# Side-chain replacements in a minibinder against a metal-sulfur cluster assembly factor

The target, a metal-sulfur cluster assembly factor from Gemmatimonadota (possibly one domain of it): MPHASGGRDRWSEPLPERPDDGDAALRAALDEVLDPELPISVMELGLVYGVAFRDGTASVDLTFTATACPCMDFIKQDVRDRIAMEPWVNSVEINEVWDPPWTTARISEAGRGKLKALGVGA

The starting minibinder, 67 residues long: PLVSSPEAYRRAMREALARVAEAAARGDEAAFFRIYREYFARLGPEFREHFRAKFEILYEVLFIESQ

Co-folded model of the target and the binder:
């Protein structure tokens, strides 16, 4: 929820407020978190099934491209670390989700473009 | 197996990706599968399913969709 502020008095202006749209801010932050193997973000790879910001808690529904992923801990830690950099976030919940199973259809157009660029560099 | 730790796996995957990118740049599908088999053979069993899944993504995007 955005905060209403009586901020006409510069001497009593509040500290910077949380963003008006916490979910959008979380999605933007997650777009900076790269997959540890592919040169695209976890958002572009379609690993984030949902985000919600509520009462200072950031909740991320996160999936993976395969069930036996040696990089799951890396991805979870990177997601947690990136979101924790936001000063309005008090806690981070990472929820593993496996239904529906991830497929390549979830890779965004931007993500596909970046992967295709690997093969075009000549 | 030569690749038996997460750190070794990450190095192998980075090496493989660089070679896959080169193969894709010249449309060399045979090289793509040769690279896959070379690295797959070195992997401990715990990495194989994940490695296969990542290479299936690369194949679809680099060779199927880009042709």
């Amino acid at each position: 929820m955005p905060h209403a502020s009586g901020g006409r008095d510069r001497w009593s202006e509040p500290l910077p407020e949380r963003p008006d749209d916490g979910d959008a801010a979380l999605r933007a932050a997650l777009d900076e978190v790269l997959d540890p193997e592919l040169p695209i973000s976890v958002m572009e790879l379609g690993l984030v099934y949902g985000v919600a910001f509520r009462d200072g808690t950031a909740s991320v529904d996160l999936t993976f491209t395969a069930t036996a992923c040696p990089c799951m801990d890396f991805i979870k830690q990177d997601v947690r670390d990136r979101i924790a950099m936001e000063p309005w976030v008090n806690s981070v919940e990472i929820n593993e989700v496996w239904d529906p199973p991830w497929t390549t259809a979830r890779i965004s157009e931007a993500g596909r473009g970046k992967l295709k660029a690997l093969g075009v560099g000549a | 197996p030569l690749v038996s730790s997460p750190e070794a796996y990450r190095r192998a995957m980075r090496e493989a990706l660089a070679r896959v990118a080169e193969a894709a740049a010249r449309g060399d599908e045979a090289a793509f599968f040769r690279i896959y088999r070379e690295y797959f053979a070195r992997l401990g069993p715990e990495f194989r399913e994940h490695f296969r899944a990542k290479f299936e993504i690369l194949y679809e995007v680099l060779f199927i969709e880009s042709q």

The target site combines an acidic loop (Asp35, Glu37), nonpolar side chains (including Leu38, Trp102 and Leu115), a stretch from Thr65 to Phe74, and a basic patch (Arg112, Lys116). The binder meets it with its first and third helices and the loop that follows them. All structures are predicted, and every binding outcome is computed from their interfaces rather than measured. Each candidate is built on and compared with the current lead, initially the starting design.

1. The binder receives leucine in place of Phe51, which has no steady target contact, and isoleucine in place of Leu62, which rests against target Lys116. The candidate ranks lower and is set aside. Ile62 meets target Leu118 instead, Leu51 makes no steady contact, and binder Glu49 loses its hydrogen bond to target Thr67. Either replacement could be responsible.

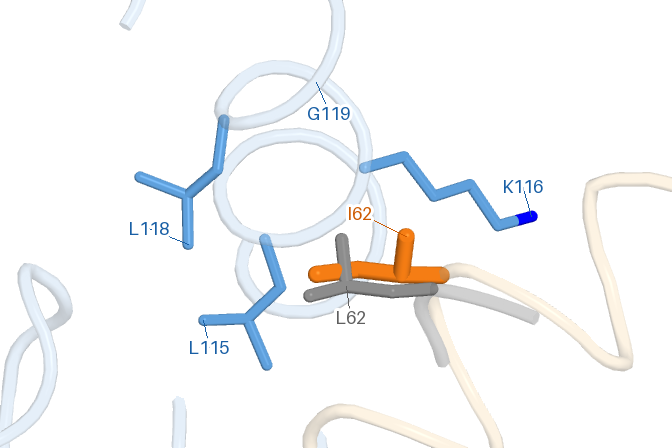
Isoleucine in place of Leu62 near target Leu115, Lys116 and Leu118, with the old side chain gray, the new one orange and target residues blue. Here and below, any dashes link polar atoms that lie close in one sampled model; some don't hold up in repeat predictions, and the text doesn't count them.

2. Valine in place of Leu62 accompanies aspartate in place of Glu65. The leucine touches target Lys116, and the glutamate forms salt bridges with target Arg112 and Lys116. The modelled interaction gets weaker, and neither is kept. Val62 only grazes target Leu115 and Leu118, while Asp65 bridges to Arg112 but merely touches Lys116. Both side chains are shorter, so lost reach may matter.

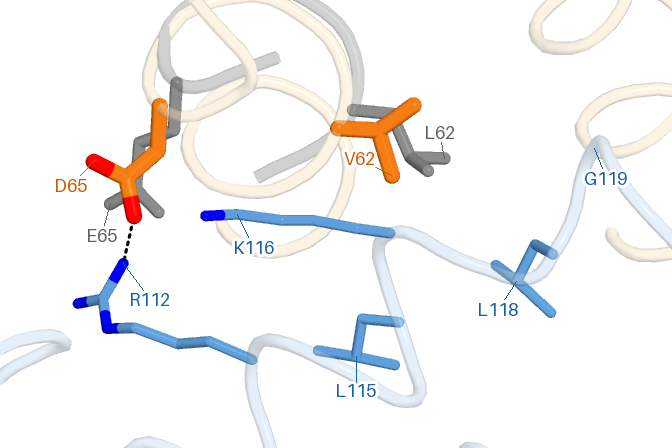
Aspartate in place of Glu65 and valine in place of Leu62, near target Arg112, Leu115, Lys116 and Leu118.

3. This candidate has phenylalanine in place of Met13, a first-helix residue lying against target Glu37. It ranks higher and becomes the current lead. Phe13 keeps that contact and also reaches target Leu38, suggesting that the broad, rigid ring covers more of the loop's nonpolar surface.

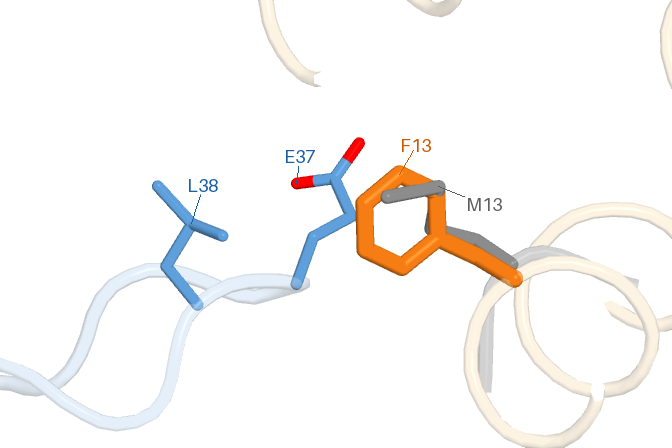
Phenylalanine in place of Met13, beside target Glu37 and Leu38.

4. Tyrosine in place of Phe13 comes with isoleucine in place of Leu17. The phenylalanine contacts target Glu37 and Leu38, whereas the leucine skims target Glu37, Pro39 and Leu118. The pair is predicted to weaken binding greatly and is dropped. Tyr13 loses Leu38, while Ile17 keeps the same faint contacts. The added hydroxyl may displace the ring, although a contribution from isoleucine, which favors helices less than leucine does, cannot be excluded.

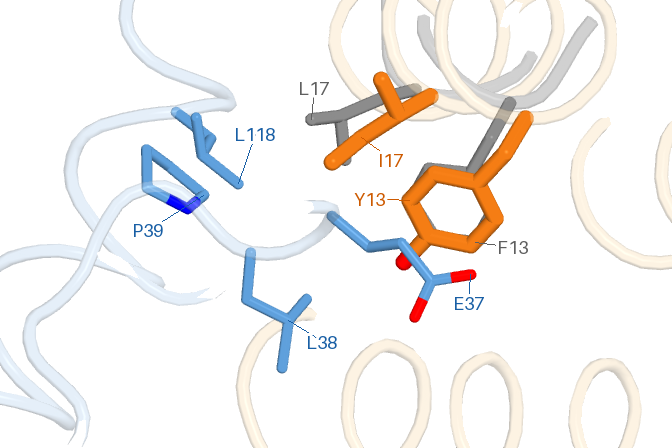
Tyrosine in place of Phe13 and isoleucine in place of Leu17, near target Glu37, Leu38, Pro39 and Leu118.

5. Leucine in place of Phe13 changes only the side chain covering target Glu37 and Leu38. The candidate ranks far lower, so Phe13 stays. Leu13 misses Leu38 and the binder shifts, losing contacts that include the hydrogen bond from its Tyr9 to target Glu37. Nonpolar character alone appears insufficient without the ring's size and shape.

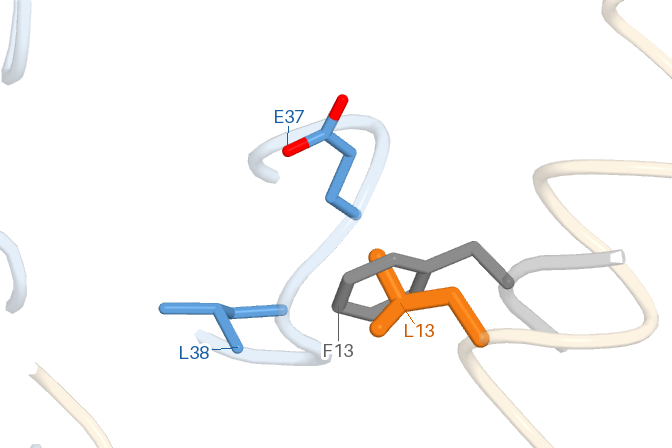
Leucine in place of Phe13, beside target Glu37 and Leu38.

6. The third helix takes phenylalanine in place of Glu49, which hydrogen-bonds to target Thr67. The modelled interaction gets much weaker, and Glu49 is retained. Phe49 leans on target Ala66 but cannot form that bond, and binder Glu65 loses its salt bridge to target Lys116. A bulky ring here may disturb how the whole helix sits.

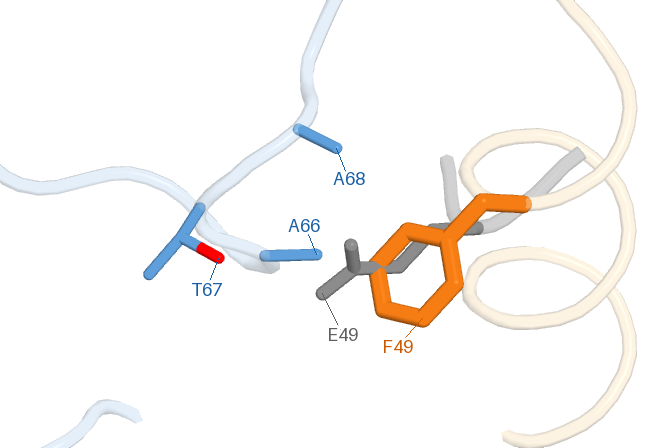
Phenylalanine in place of Glu49, near target Ala66, Thr67 and Ala68.

7. Tyrosine in place of Phe47, which rests on target Pro70, is paired with serine in place of Ala53, which brushes target Thr65 and Ala66. The combination is predicted to strengthen binding and becomes the current lead. Tyr47 spreads across target Cys69, Pro70 and Cys71, Ser53 hydrogen-bonds to target Thr65, and binder Ile57 gains contact with target Ile107. The added hydroxyls plausibly suit this partly polar stretch, but neither replacement can be credited alone.

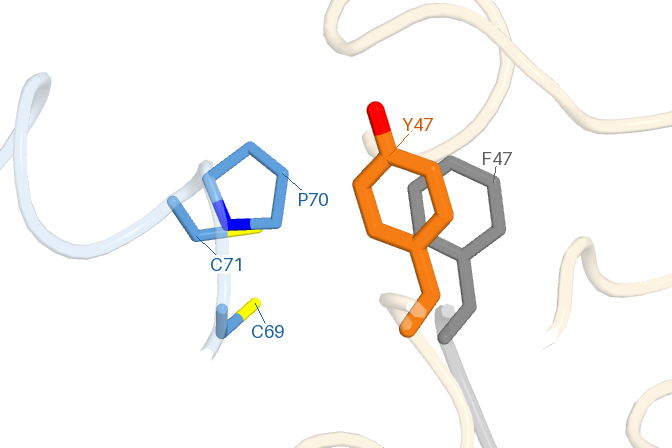
Tyrosine in place of Phe47, beside target Cys69, Pro70 and Cys71.

8. The binder takes proline in place of Leu2, which has no steady partner, and aspartate in place of Glu49, which now only grazes target Ala66 and Thr67. The ranking is about the same, and the lead stands. Pro2 and Asp49 repeat those contact patterns, suggesting that a shorter acid is tolerated at this margin of the site.

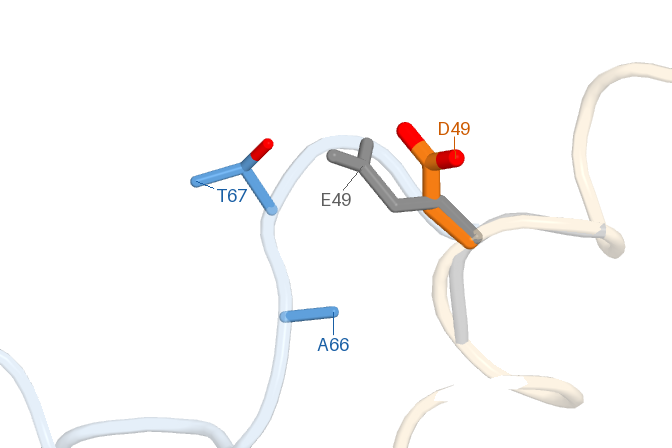
Aspartate in place of Glu49, near target Ala66 and Thr67.

9. Lysine in place of Val61 alters a third-helix residue nestled against target Leu115 and Lys116. The candidate ranks far lower and is discarded. Its placement on the target cannot be predicted with confidence, so its contacts are unknown. A long, positive side chain would plausibly crowd this spot and be repelled by the target's basic patch.

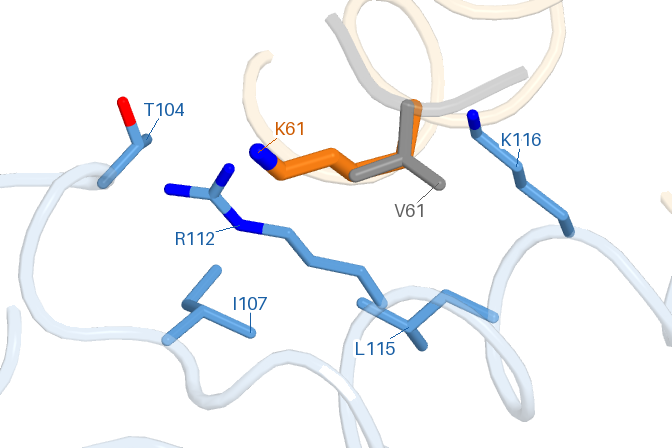
Lysine in place of Val61, with target Thr104, Ile107, Arg112, Leu115 and Lys116.

10. Tyrosine in place of Phe13, which covers target Glu37 and Leu38, joins aspartate in place of Val61, which contacts target Leu115 and Lys116. Predicted binding weakens sharply, and neither is carried forward. Tyr13 hydrogen-bonds to the Glu37 backbone but again loses Leu38, while Asp61 forms a salt bridge with target Arg112 and leaves Lys116. The new polar bonds apparently fail to repay the lost packing, though each replacement's share is unknown.

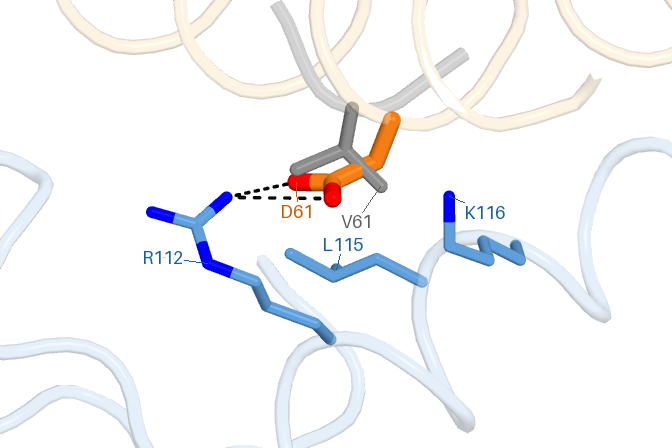
Aspartate in place of Val61, near target Arg112, Leu115 and Lys116.

11. The first helix receives leucine in place of Ala12 and arginine in place of Glu22, where neither original residue steadily touches the target. The modelled interaction is essentially unchanged, and the lead stays. The new side chains also lack steady contacts, which probably explains the tolerance.

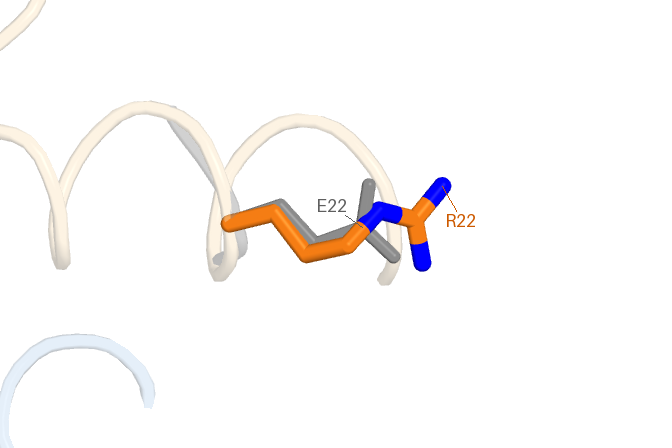
Arginine in place of Glu22, with no target residue close enough to draw.

12. Proline in place of Leu2 is tested alone, at a loop position without steady target contact. It ranks about level with the lead and is not adopted. Pro2 likewise finds no partner, and binder Glu65 loses some packing against target Arg112 at no evident cost.

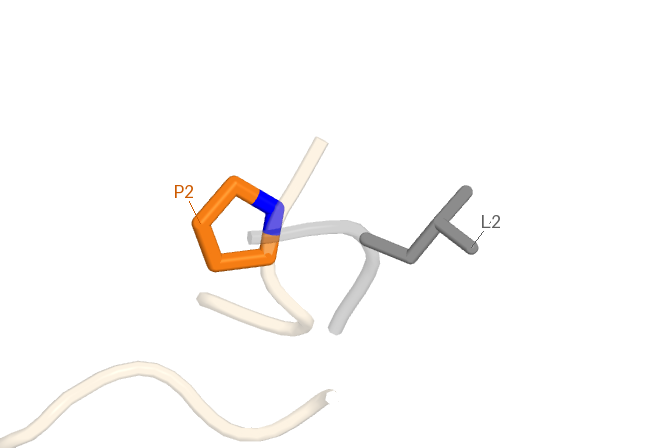
Proline in place of Leu2, with no target residue near enough to show.

13. This candidate carries leucine in place of Arg52, a third-helix residue with no lasting target contact. Predicted binding hardly changes, and Arg52 remains. Leu52 is equally uninvolved, so the charge here seems to matter little to the interface.

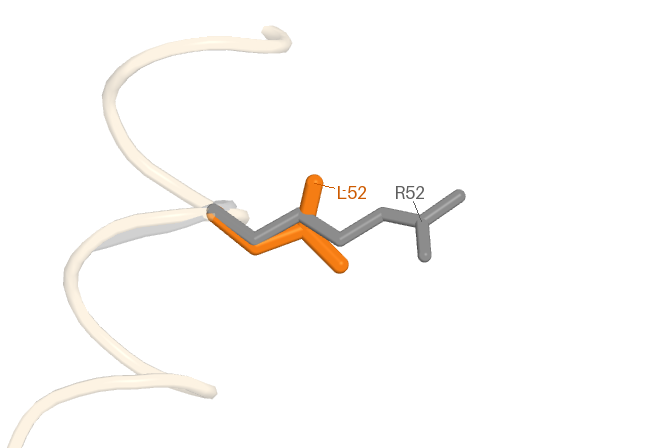
Leucine in place of Arg52, with no target residue within drawing range.

14. Aspartate in place of Glu65, by itself, shortens the acid that bridges target Arg112 and Lys116. The candidate ranks about the same, and Glu65 is kept. Asp65 holds only the Arg112 bridge, which appears sufficient. This points toward Val62, or the combination, in candidate 2, although the lead has since changed.

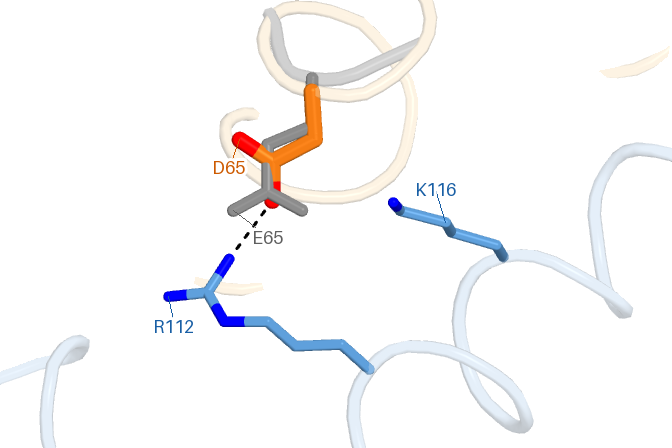
Aspartate in place of Glu65, beside target Arg112 and Lys116.

15. Tyrosine in place of Lys54 accompanies tryptophan in place of Ser66. The lysine forms salt bridges with target Asp35 and Glu37 and lies along target Leu38 and Thr65; the serine scarcely reaches target Lys116. The modelled interaction gets weaker, and both are dropped. Tyr54 preserves the packing and hydrogen-bonds to Asp35, while Trp66 settles against Lys116. Lost charge pairing is a likely cause, though the tryptophan may contribute.

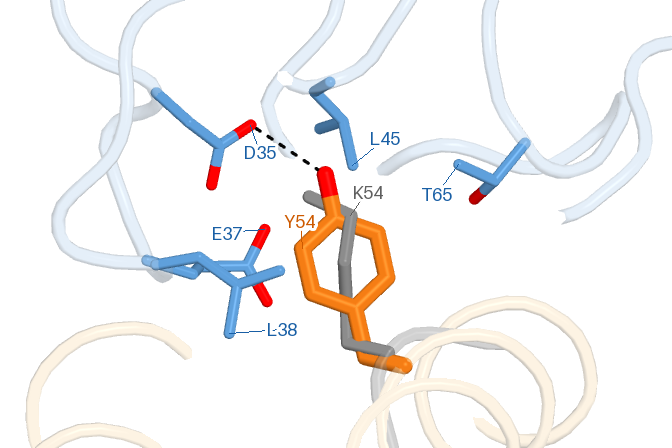
Tyrosine in place of Lys54, near target Asp35, Glu37, Leu38 and Thr65.

16. Isoleucine in place of Leu62, the neighbor of target Lys116, now appears alone. It ranks roughly level, leaving the lead unchanged. Ile62 only brushes target Leu115 and Leu118, and binder Glu60 loses a salt bridge to target Arg112. This tolerance hints that Leu51 contributes to the decline in candidate 1, albeit on a different lead.

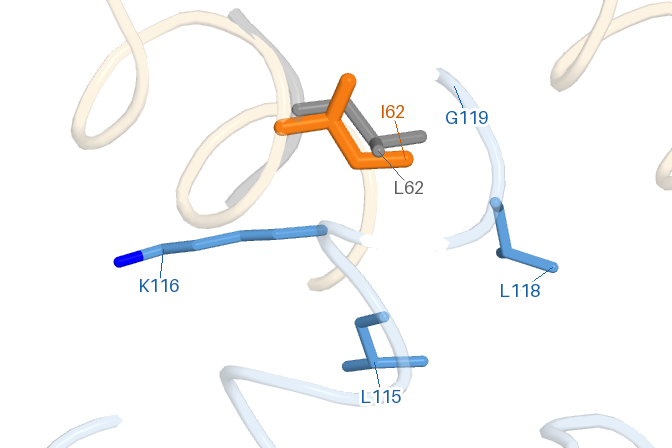
Isoleucine in place of Leu62, near target Leu115, Lys116 and Leu118.

17. Arginine in place of Glu22, which has no steady target partner, is the sole replacement. Predicted binding stays about the same, and the lead is retained. Arg22 reaches Ala122 at the end of the target chain, while binder Leu62 leaves target Lys116. These changes may be minor or may offset each other.

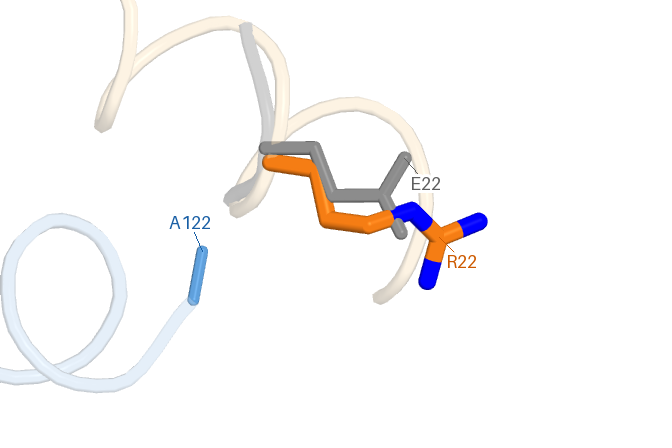
Arginine in place of Glu22, beside target Ala122.

18. Asparagine in place of Lys54 changes the residue that pairs with target Asp35 and Glu37 and touches target Leu38 and Thr65. The candidate ranks far lower, so Lys54 stays. Asn54 offers only a hydrogen bond to Glu37, and binder Tyr47 loses target Cys71. Together with candidate 15, this suggests that both lysine's charge and its long stem matter.

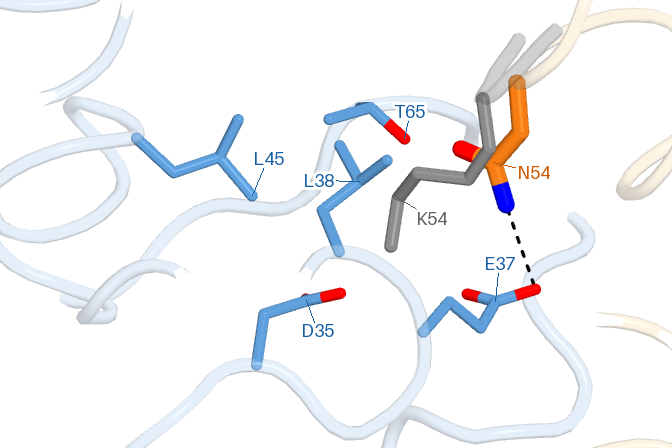
Asparagine in place of Lys54, near target Asp35, Glu37, Leu38 and Thr65.

The best design overall is candidate 7, with phenylalanine in place of Met13, tyrosine in place of Phe47 and serine in place of Ala53. It ranks far higher than the starting design, and its interface is predicted with confidence.

Final sequence: PLVSSPEAYRRAFREALARVAEAAARGDEAAFFRIYREYFARLGPEYREHFRSKFEILYEVLFIESQ

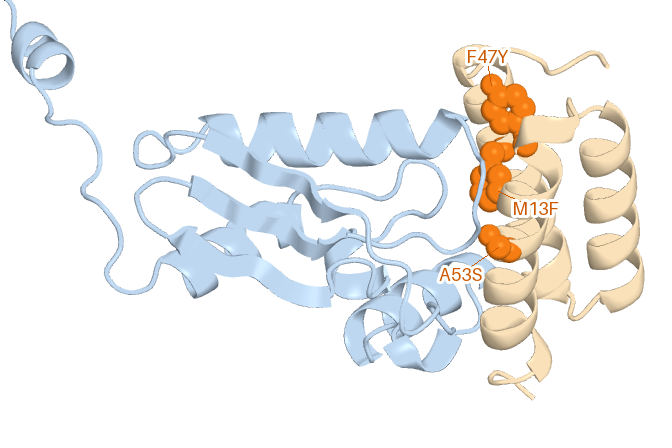
The final complex, with the target pale blue, the binder pale orange and side chains that differ from the start as orange spheres.

At the target's acidic loop, the predictions favor a long, positive side chain at binder position 54 to pair with Asp35 and Glu37, and phenylalanine at 13 to reach Leu38. Binder Tyr9 and His50 also hydrogen-bond to target Glu37, and binder Ile57 and Leu58 cover target Leu38, though these positions are untested. Along target Thr65 to Cys71, binder Tyr47 and Ser53 are favored as a pair. Near the basic patch, the models prefer compact, nonpolar valine at binder position 61 and accept either acid at 65.

The predictions argue against leucine at binder position 13, phenylalanine at 49, asparagine at 54 and lysine at 61. Tyrosine at 13 or 54 and aspartate at 61 also look unfavorable, although each appears only alongside another replacement. Replacements at binder positions 2, 12, 22 and 52, outside the main contact surface, make little predicted difference.